# Fitting a minibinder to a RelE family toxin

How can a small helical protein cover a patch of nonpolar side chains while also suiting the charged and polar groups around it? That is the problem posed by this site on a type II toxin-antitoxin system RelE family toxin from Streptomyces. All structures and substitution effects here come from computational prediction, not measurement.

Target sequence: MSRIDFEPAARRYLSDRFKTDPAGVQQLLDSVNLLPGNPRPDGAFAMGSDRFRIRIGFYRVIYVVKQHKPVVLLVEHVGHANRP

Starting 87-residue binder: MFELTRALMKLSPRQVEEASKELSPLLKDYLKAIDAGDKKKMDEVMDKAAKIIAKYTGISYQNAKKIYKAAPLIFYTLLMVLFGEGD

Co-folded model of the target and the binder:
């Protein structure tokens, strides 16, 4: 069965953001939960060896696909997305 | 899911801390059940989590159960973010 893990710092960041932006955090979690079925969606930037960066709303998410069958995905970092 | 999200954002820091003491072990059990492929245990753990959520938020157990039955992975990841402990 596929699963999603969070690095502690990423979890804490999202928990803090939930206090002021619950809708944005919910959108992020909805989108991240689609990744096991489509690990490199359009807009995901490959950073090397199964590590990817994607923008979801006002957030930047870095994740690694640790395993492919079943998919195990680790959210390594979440931060505020800046304009390029 | 909006009712649950709104109820969760209203919890005080003390309520979050207390709920985390009850939910964190269950979230760890859920991960173990996923790794074992034990669907019965996954459901049992989420059912216990739904009862705890109802206790702290005041949403009905039936509504919490409908949410985890409809979207178990989303329910789990929301609880993990809000109530999970770091390793």
């Amino acid at each position: 069965m596929s699963r999603i893990d969070f690095e502690p710092a990423a979890r804490r960041y999202l928990s803090d953001r939930f206090k002021t932006d619950p809708a944005g955090v919910q959108q992020l979690l909805d989108s991240v939960n689609l990744l096991p079925g489509n690990p490199r969606p359009d807009g995901a930037f490959a950073m090397g060896s199964d590590r990817f960066r994607i923008r979801i709303g006002f957030y930047r998410v870095i994740y690694v696909v640790k395993q492919h069958k079943p998919v195990v995905l680790l959210v390594e970092h979440v931060g505020h997305a800046n304009r390029p | 899911m909006f009712e649950l999200t709104r109820a969760l954002m209203k919890l005080s820091p003390r309520q979050v801390e207390e709920a985390s003491k009850e939910l964190s072990p269950l979230l760890k059990d859920y991960l173990k059940a996923i790794d074992a492929g034990d669907k019965k245990k996954m459901d049992e753990v989420m059912d216990k989590a739904a009862k705890i959520i109802a206790k702290y938020t005041g949403i009905s157990y039936q509504n919490a159960k409908k949410i985890y039955k409809a979207a178990p992975l989303i329910f789990y990841t929301l609880l993990m973010v809000l109530f999970g402990e770091g390793d």

Each design changes the binder of the best design so far and is compared with it.

## The strand contact and the binder's tail

Problem: Leu31, in binder helix 2, only grazes the target's strand residues Arg3 and Asp5. What does Leu31→Lys do?

Solution: Predicted affinity rises, and Lys31 is carried forward. It forms a salt bridge with target Asp5 and lies against Arg3. The attraction probably outweighs the cost of bringing two positive charges together.

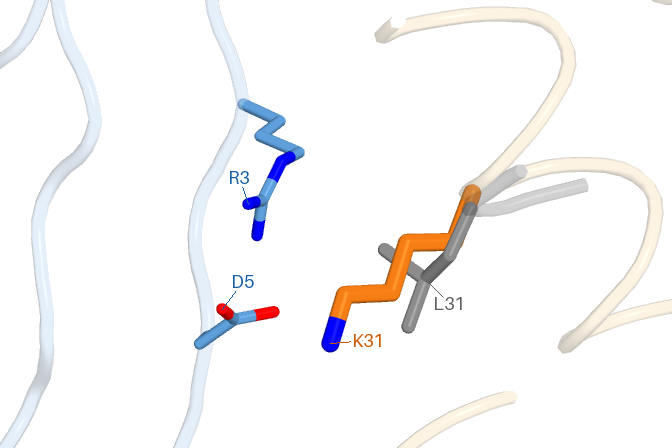
Leu31→Lys beside target Arg3 and Asp5, with the old side chain gray, the new one orange and target residues blue. These views use one predicted model apiece and draw its polar contacts as dashes; a bond that most other predictions lack is treated as absent in the text.

Problem: Asp87 ends the binder and has no steady target contact. Does Asp87→Glu matter?

Solution: It is predicted to be tolerated, but is not kept. The longer side chain merely brushes target Pro8, apparently finding no partner for its charge.

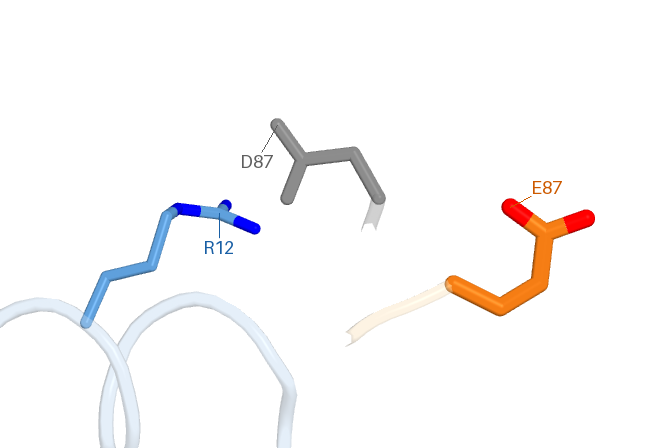
Asp87→Glu, shown with target Arg12.

## The helices facing the target's strand and helices

Problem: Thr77, in binder helix 5, rests on target Phe6 and hydrogen-bonds to Asn33. How does Thr77→Lys fare?

Solution: Predicted affinity falls sharply, so Thr77 stays. The binder cannot be placed reliably, leaving its contacts unknown. A long, charged side chain plausibly fits poorly where a compact one sat.

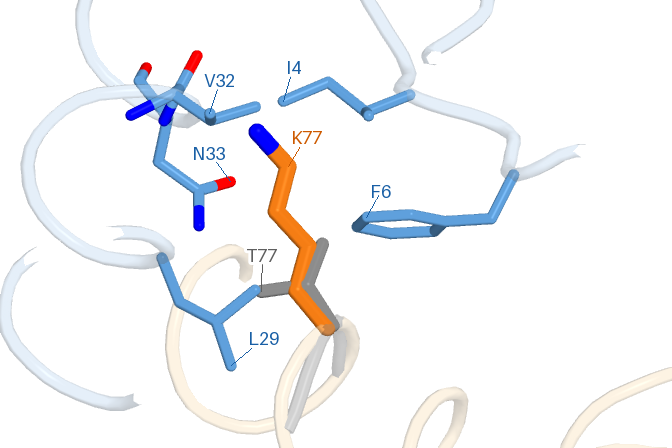
Thr77→Lys laid onto the earlier design's pose, among target Ile4, Phe6, Leu29, Val32 and Asn33.

Problem: What about the uncharged Thr77→Gln, at the same contact with target Phe6 and Asn33?

Solution: It is predicted to be very damaging and is dropped. Gln77 retains both interactions, so local contacts do not explain the result. Binder residues 31, 34 and 35 lose some packing against target Met1 and Arg3, suggesting that the longer side chain shifts the binder.

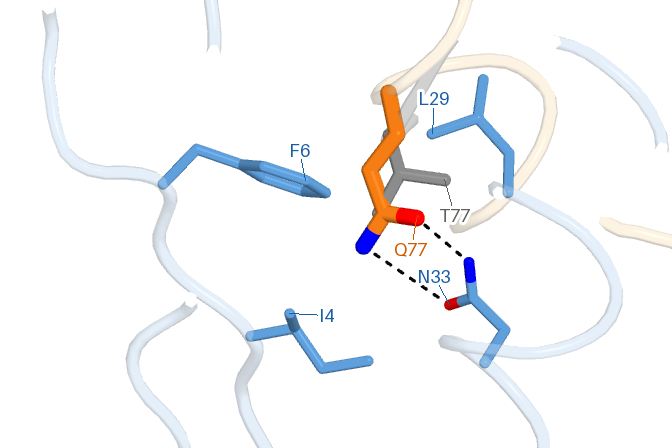
Thr77→Gln among target Ile4, Phe6, Leu29 and Asn33.

Problem: Binder Lys31 pairs with target Asp5 but also sits near the positive Arg3. What follows from reversing its charge with Lys31→Glu?

Solution: The reversal is predicted to diminish binding greatly, and Lys31 remains. Glu31 lies close to target Asp5 and forms no bridge with Arg3, so repulsion probably replaces attraction.

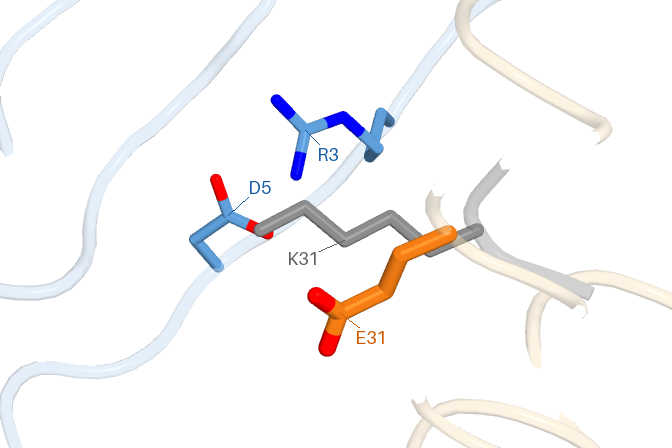
Lys31→Glu beside target Arg3 and Asp5.

Problem: Binder Ile74 touches target Asn33, while Thr77 contacts target Phe6 and Asn33. What is the effect of Ile74→Arg/Thr77→Gln?

Solution: Predicted affinity falls steeply, and neither substitution is kept. Arg74 reaches target Gln26 and forms a salt bridge with Asp30. Gln77 bonds to the backbone of target Ile4 in place of the position's former partners. Since Gln77 alone already brings a large predicted loss, Arg74 cannot be judged separately.

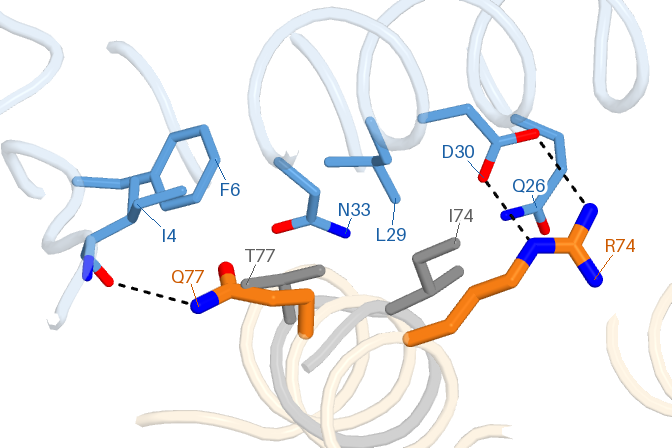
Ile74→Arg/Thr77→Gln with target Ile4, Phe6, Gln26, Leu29, Asp30 and Asn33.

Problem: Leu78, in binder helix 5, lies against target Leu29. How does Leu78→Met compare?

Solution: Predicted affinity is about the same, and Leu78 stays. Methionine keeps the contact and also reaches target Gln26. Either nonpolar side chain seems adequate.

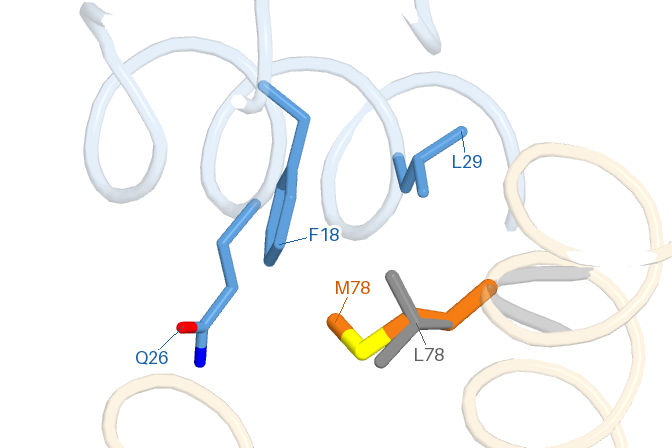
Leu78→Met near target Phe18, Gln26 and Leu29.

Problem: Ala50, in binder helix 3, has no consistent partner on the target. What does Ala50→Leu do?

Solution: The substitution is predicted to be tolerated and is not adopted. Leucine finds no partner either, which probably explains the lack of effect.

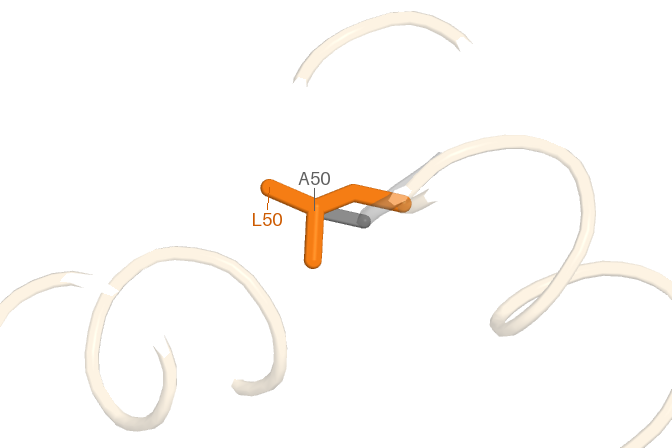
Ala50→Leu, with no target residue close enough to draw.

Problem: Binder Lys31 and Asp35 form salt bridges with target Asp5 and Arg3, respectively. What happens with Lys31→Gln/Asp35→His?

Solution: The pair is predicted to be highly damaging and is discarded. Both bridges give way to glancing contacts. Lost charge pairing is the likely cause, although this design cannot apportion the loss between the substitutions.

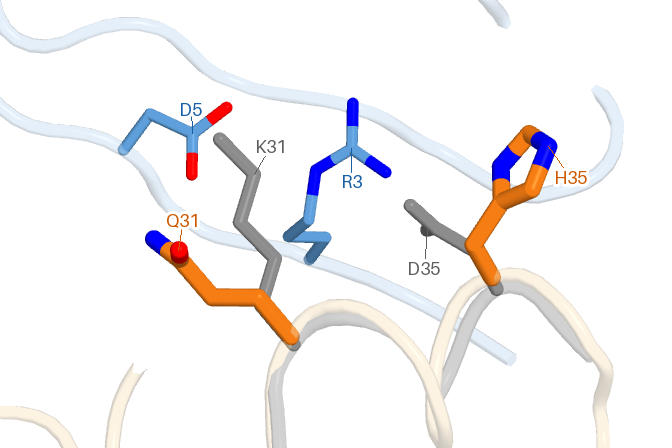
Lys31→Gln/Asp35→His opposite target Arg3 and Asp5.

Problem: Val81, in binder helix 5, nestles among target Phe6, Leu14, Ser15 and Leu29, with a backbone hydrogen bond to Arg11. How does Val81→Leu fare?

Solution: Predicted affinity falls a long way, so Val81 remains. Leucine touches target Arg11, Leu14 and Leu29, but loses Phe6, Ser15 and the hydrogen bond. Binder Leu8 also parts from target Phe18. The pocket appears to suit valine's smaller, branched shape.

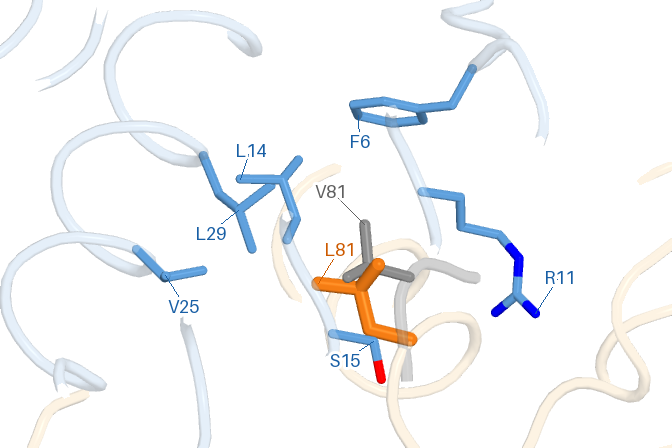
Val81→Leu among target Phe6, Arg11, Leu14, Ser15, Val25 and Leu29.

Problem: Asp35, in binder helix 2, lies against target Arg3 in a salt bridge. What does Asp35→Leu do?

Solution: It is predicted to diminish binding severely and is rejected. Leucine only skims target Arg3. With binder Lys31 unchanged, this suggests that the acid at position 35 matters in itself.

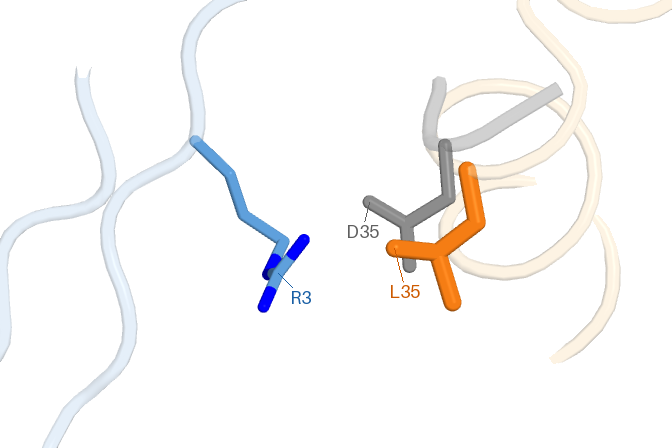
Asp35→Leu beside target Arg3.

## Helix 5, helix 1 and the terminal loops

Problem: Binder Ile74 touches target Asn33, and Gly86, in the binder's tail, grazes target Arg11. What comes of Ile74→Asn/Gly86→Asp?

Solution: The pair is predicted to be advantageous, giving a new best design so far. Asn74 hydrogen-bonds to target Asp30 and Asn33. Asp86 meets target Pro8 and forms salt bridges with Arg11 and Arg12. Both look chemically well matched, but neither can be credited alone.

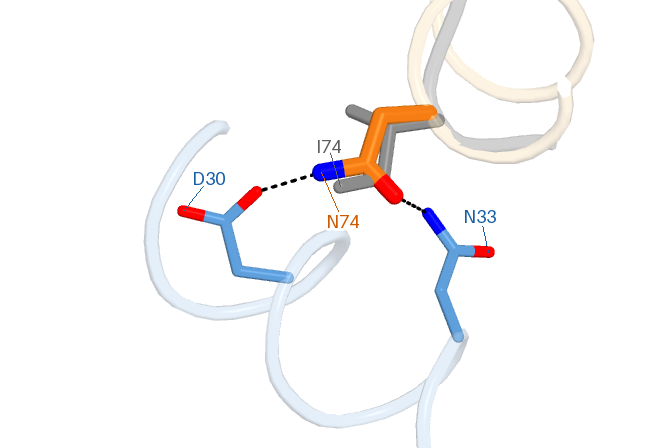
Ile74→Asn beside target Asp30 and Asn33.

Problem: Leu8, in binder helix 1, contacts target Phe18, while Asn74 bonds to target Asp30 and Asn33. How does Leu8→Trp/Asn74→His compare?

Solution: Predicted affinity falls markedly, and both substitutions are dropped. Trp8 touches target Phe18 and Lys19, while His74 rests on target Asn33 without either hydrogen bond. Binder Met9 and Leu78 also lose nonpolar contacts. Added bulk, lost bonds or both could be responsible.

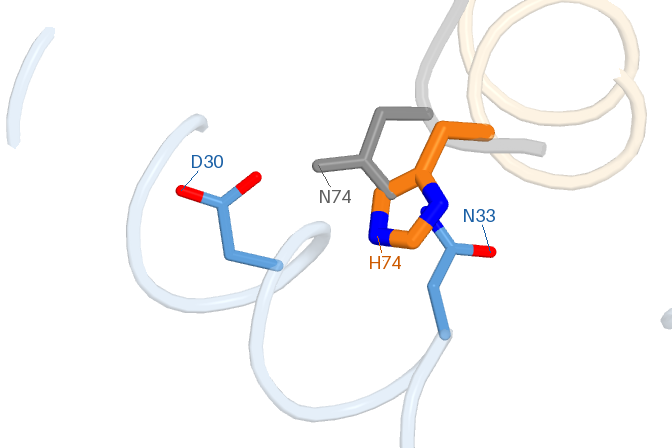
Asn74→His beside target Asp30 and Asn33.

Problem: Met9, in binder helix 1, lies against target Phe18 and Pro22. What does Met9→Ala do?

Solution: It is predicted to boost binding and is carried forward. Alanine keeps both contacts, and binder Thr5 gains packing against target Gln26. The smaller side chain may let the helix settle more snugly.

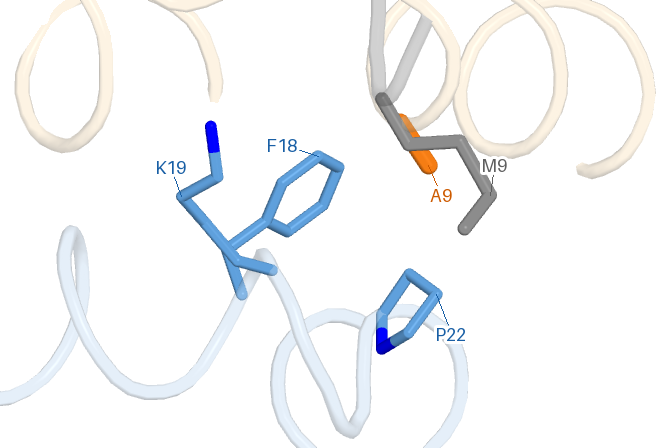
Met9→Ala near target Phe18, Lys19 and Pro22.

Problem: Leu73, in binder helix 5, leans on target Asn33. What follows from Leu73→Lys?

Solution: Predicted affinity holds roughly level, and Leu73 stays. Lysine hardly reaches target Asn33, and a few contacts shift elsewhere. This position's packing seems to contribute little.

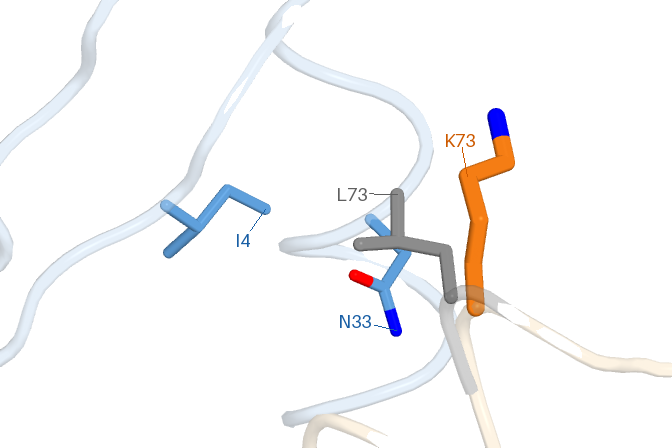
Leu73→Lys near target Ile4 and Asn33.

Problem: Phe2, in the binder's opening loop, makes only faint contact with target Gln26. How does Phe2→Ser fare?

Solution: Predicted affinity rises, and Ser2 joins the best design so far. It makes side-chain and backbone hydrogen bonds to target Gln26, while binder Met1 settles onto target Pro22 and Ala23. A small polar residue probably suits the glutamine's amide better than an aromatic ring does.

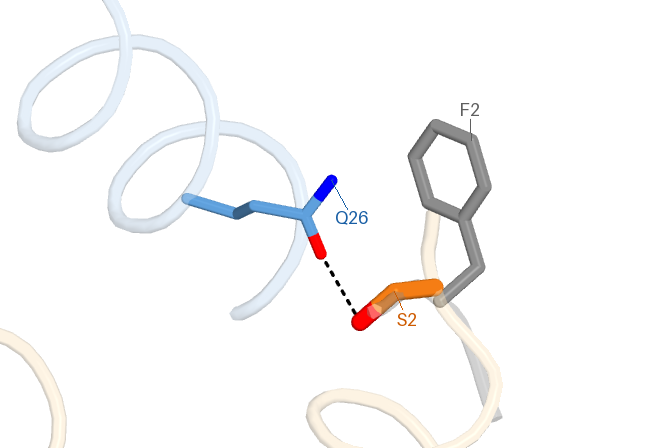
Phe2→Ser beside target Gln26.

Problem: Binder Met1 covers target Pro22 and Ala23, and Leu73 touches target Asn33. What is the effect of Met1→Ile/Leu73→Thr?

Solution: The pair is predicted to be damaging and is not kept. Thr73 still touches target Asn33, but Ile1 moves to target Gln26, and binder Ser2 loses its backbone bond there. The disturbed loop is a plausible cause, though neither substitution is tested alone.

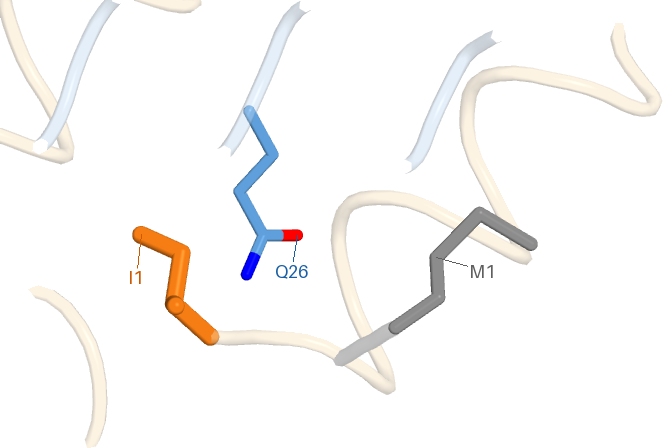
Met1→Ile near target Gln26, with the old binder laid onto the new pose.

## Helix 2 and the target strand

Problem: In the best design so far, binder Lys31 lies against the like-charged target Arg3. What does Lys31→Ser do?

Solution: It is predicted to be tolerated, and Lys31 is retained. Serine has no lasting target contact. The lysine's earlier bridge to target Asp5 is already absent from this model, so there may be little left to lose.

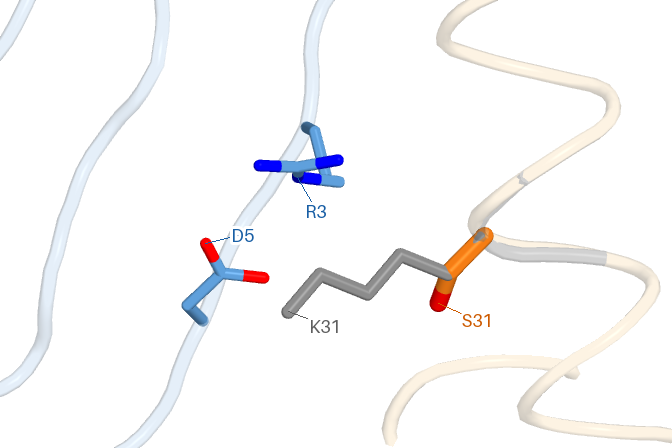
Lys31→Ser, shown with target Arg3 and Asp5.

## The whole interface

The best design overall carries Phe2→Ser/Met9→Ala/Leu31→Lys/Ile74→Asn/Gly86→Asp. Its interface is confidently modelled, and its predicted binding is far better than that of the starting binder.

Final sequence: MSELTRALAKLSPRQVEEASKELSPLLKDYKKAIDAGDKKKMDEVMDKAAKIIAKYTGISYQNAKKIYKAAPLNFYTLLMVLFGEDD

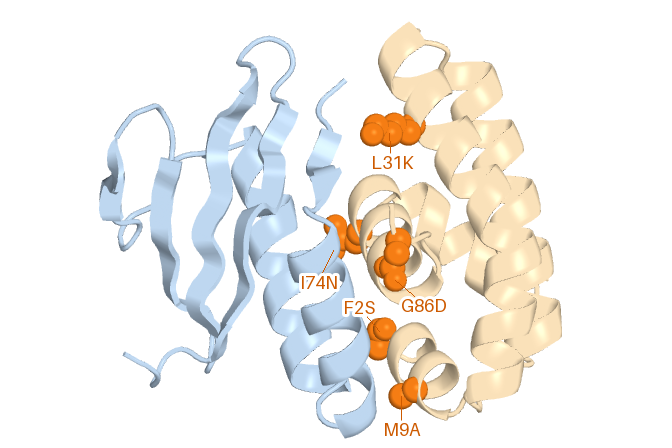
The final complex, with the target pale blue, the binder pale orange and side chains that differ from the start as orange spheres.

At the center, the predictions favor compact side chains on binder helix 5: Thr77 against target Phe6 and Asn33, and Val81 among target Phe6, Leu14, Ser15 and Leu29. Leucine or methionine serves at position 78. On helix 1, the favored design places Thr5, Leu8 and a small Ala9 over target Phe18.

Around this center, they favor matched polar groups: binder Ser2 for target Gln26, binder Asp35 for target Arg3 and, tested together, binder Asn74 for target Asp30 and Asn33 with binder Asp86 for target Arg11 and Arg12. Lysine is preferred to leucine at position 31, although serine does about as well in the final design. Positions 50, 73 and 87 each tolerate the single substitution tried.

The predictions argue against longer side chains at binder positions 77 and 81, a negative charge at 31, losing the acid at 35, and pairing bulky rings at 8 and 74.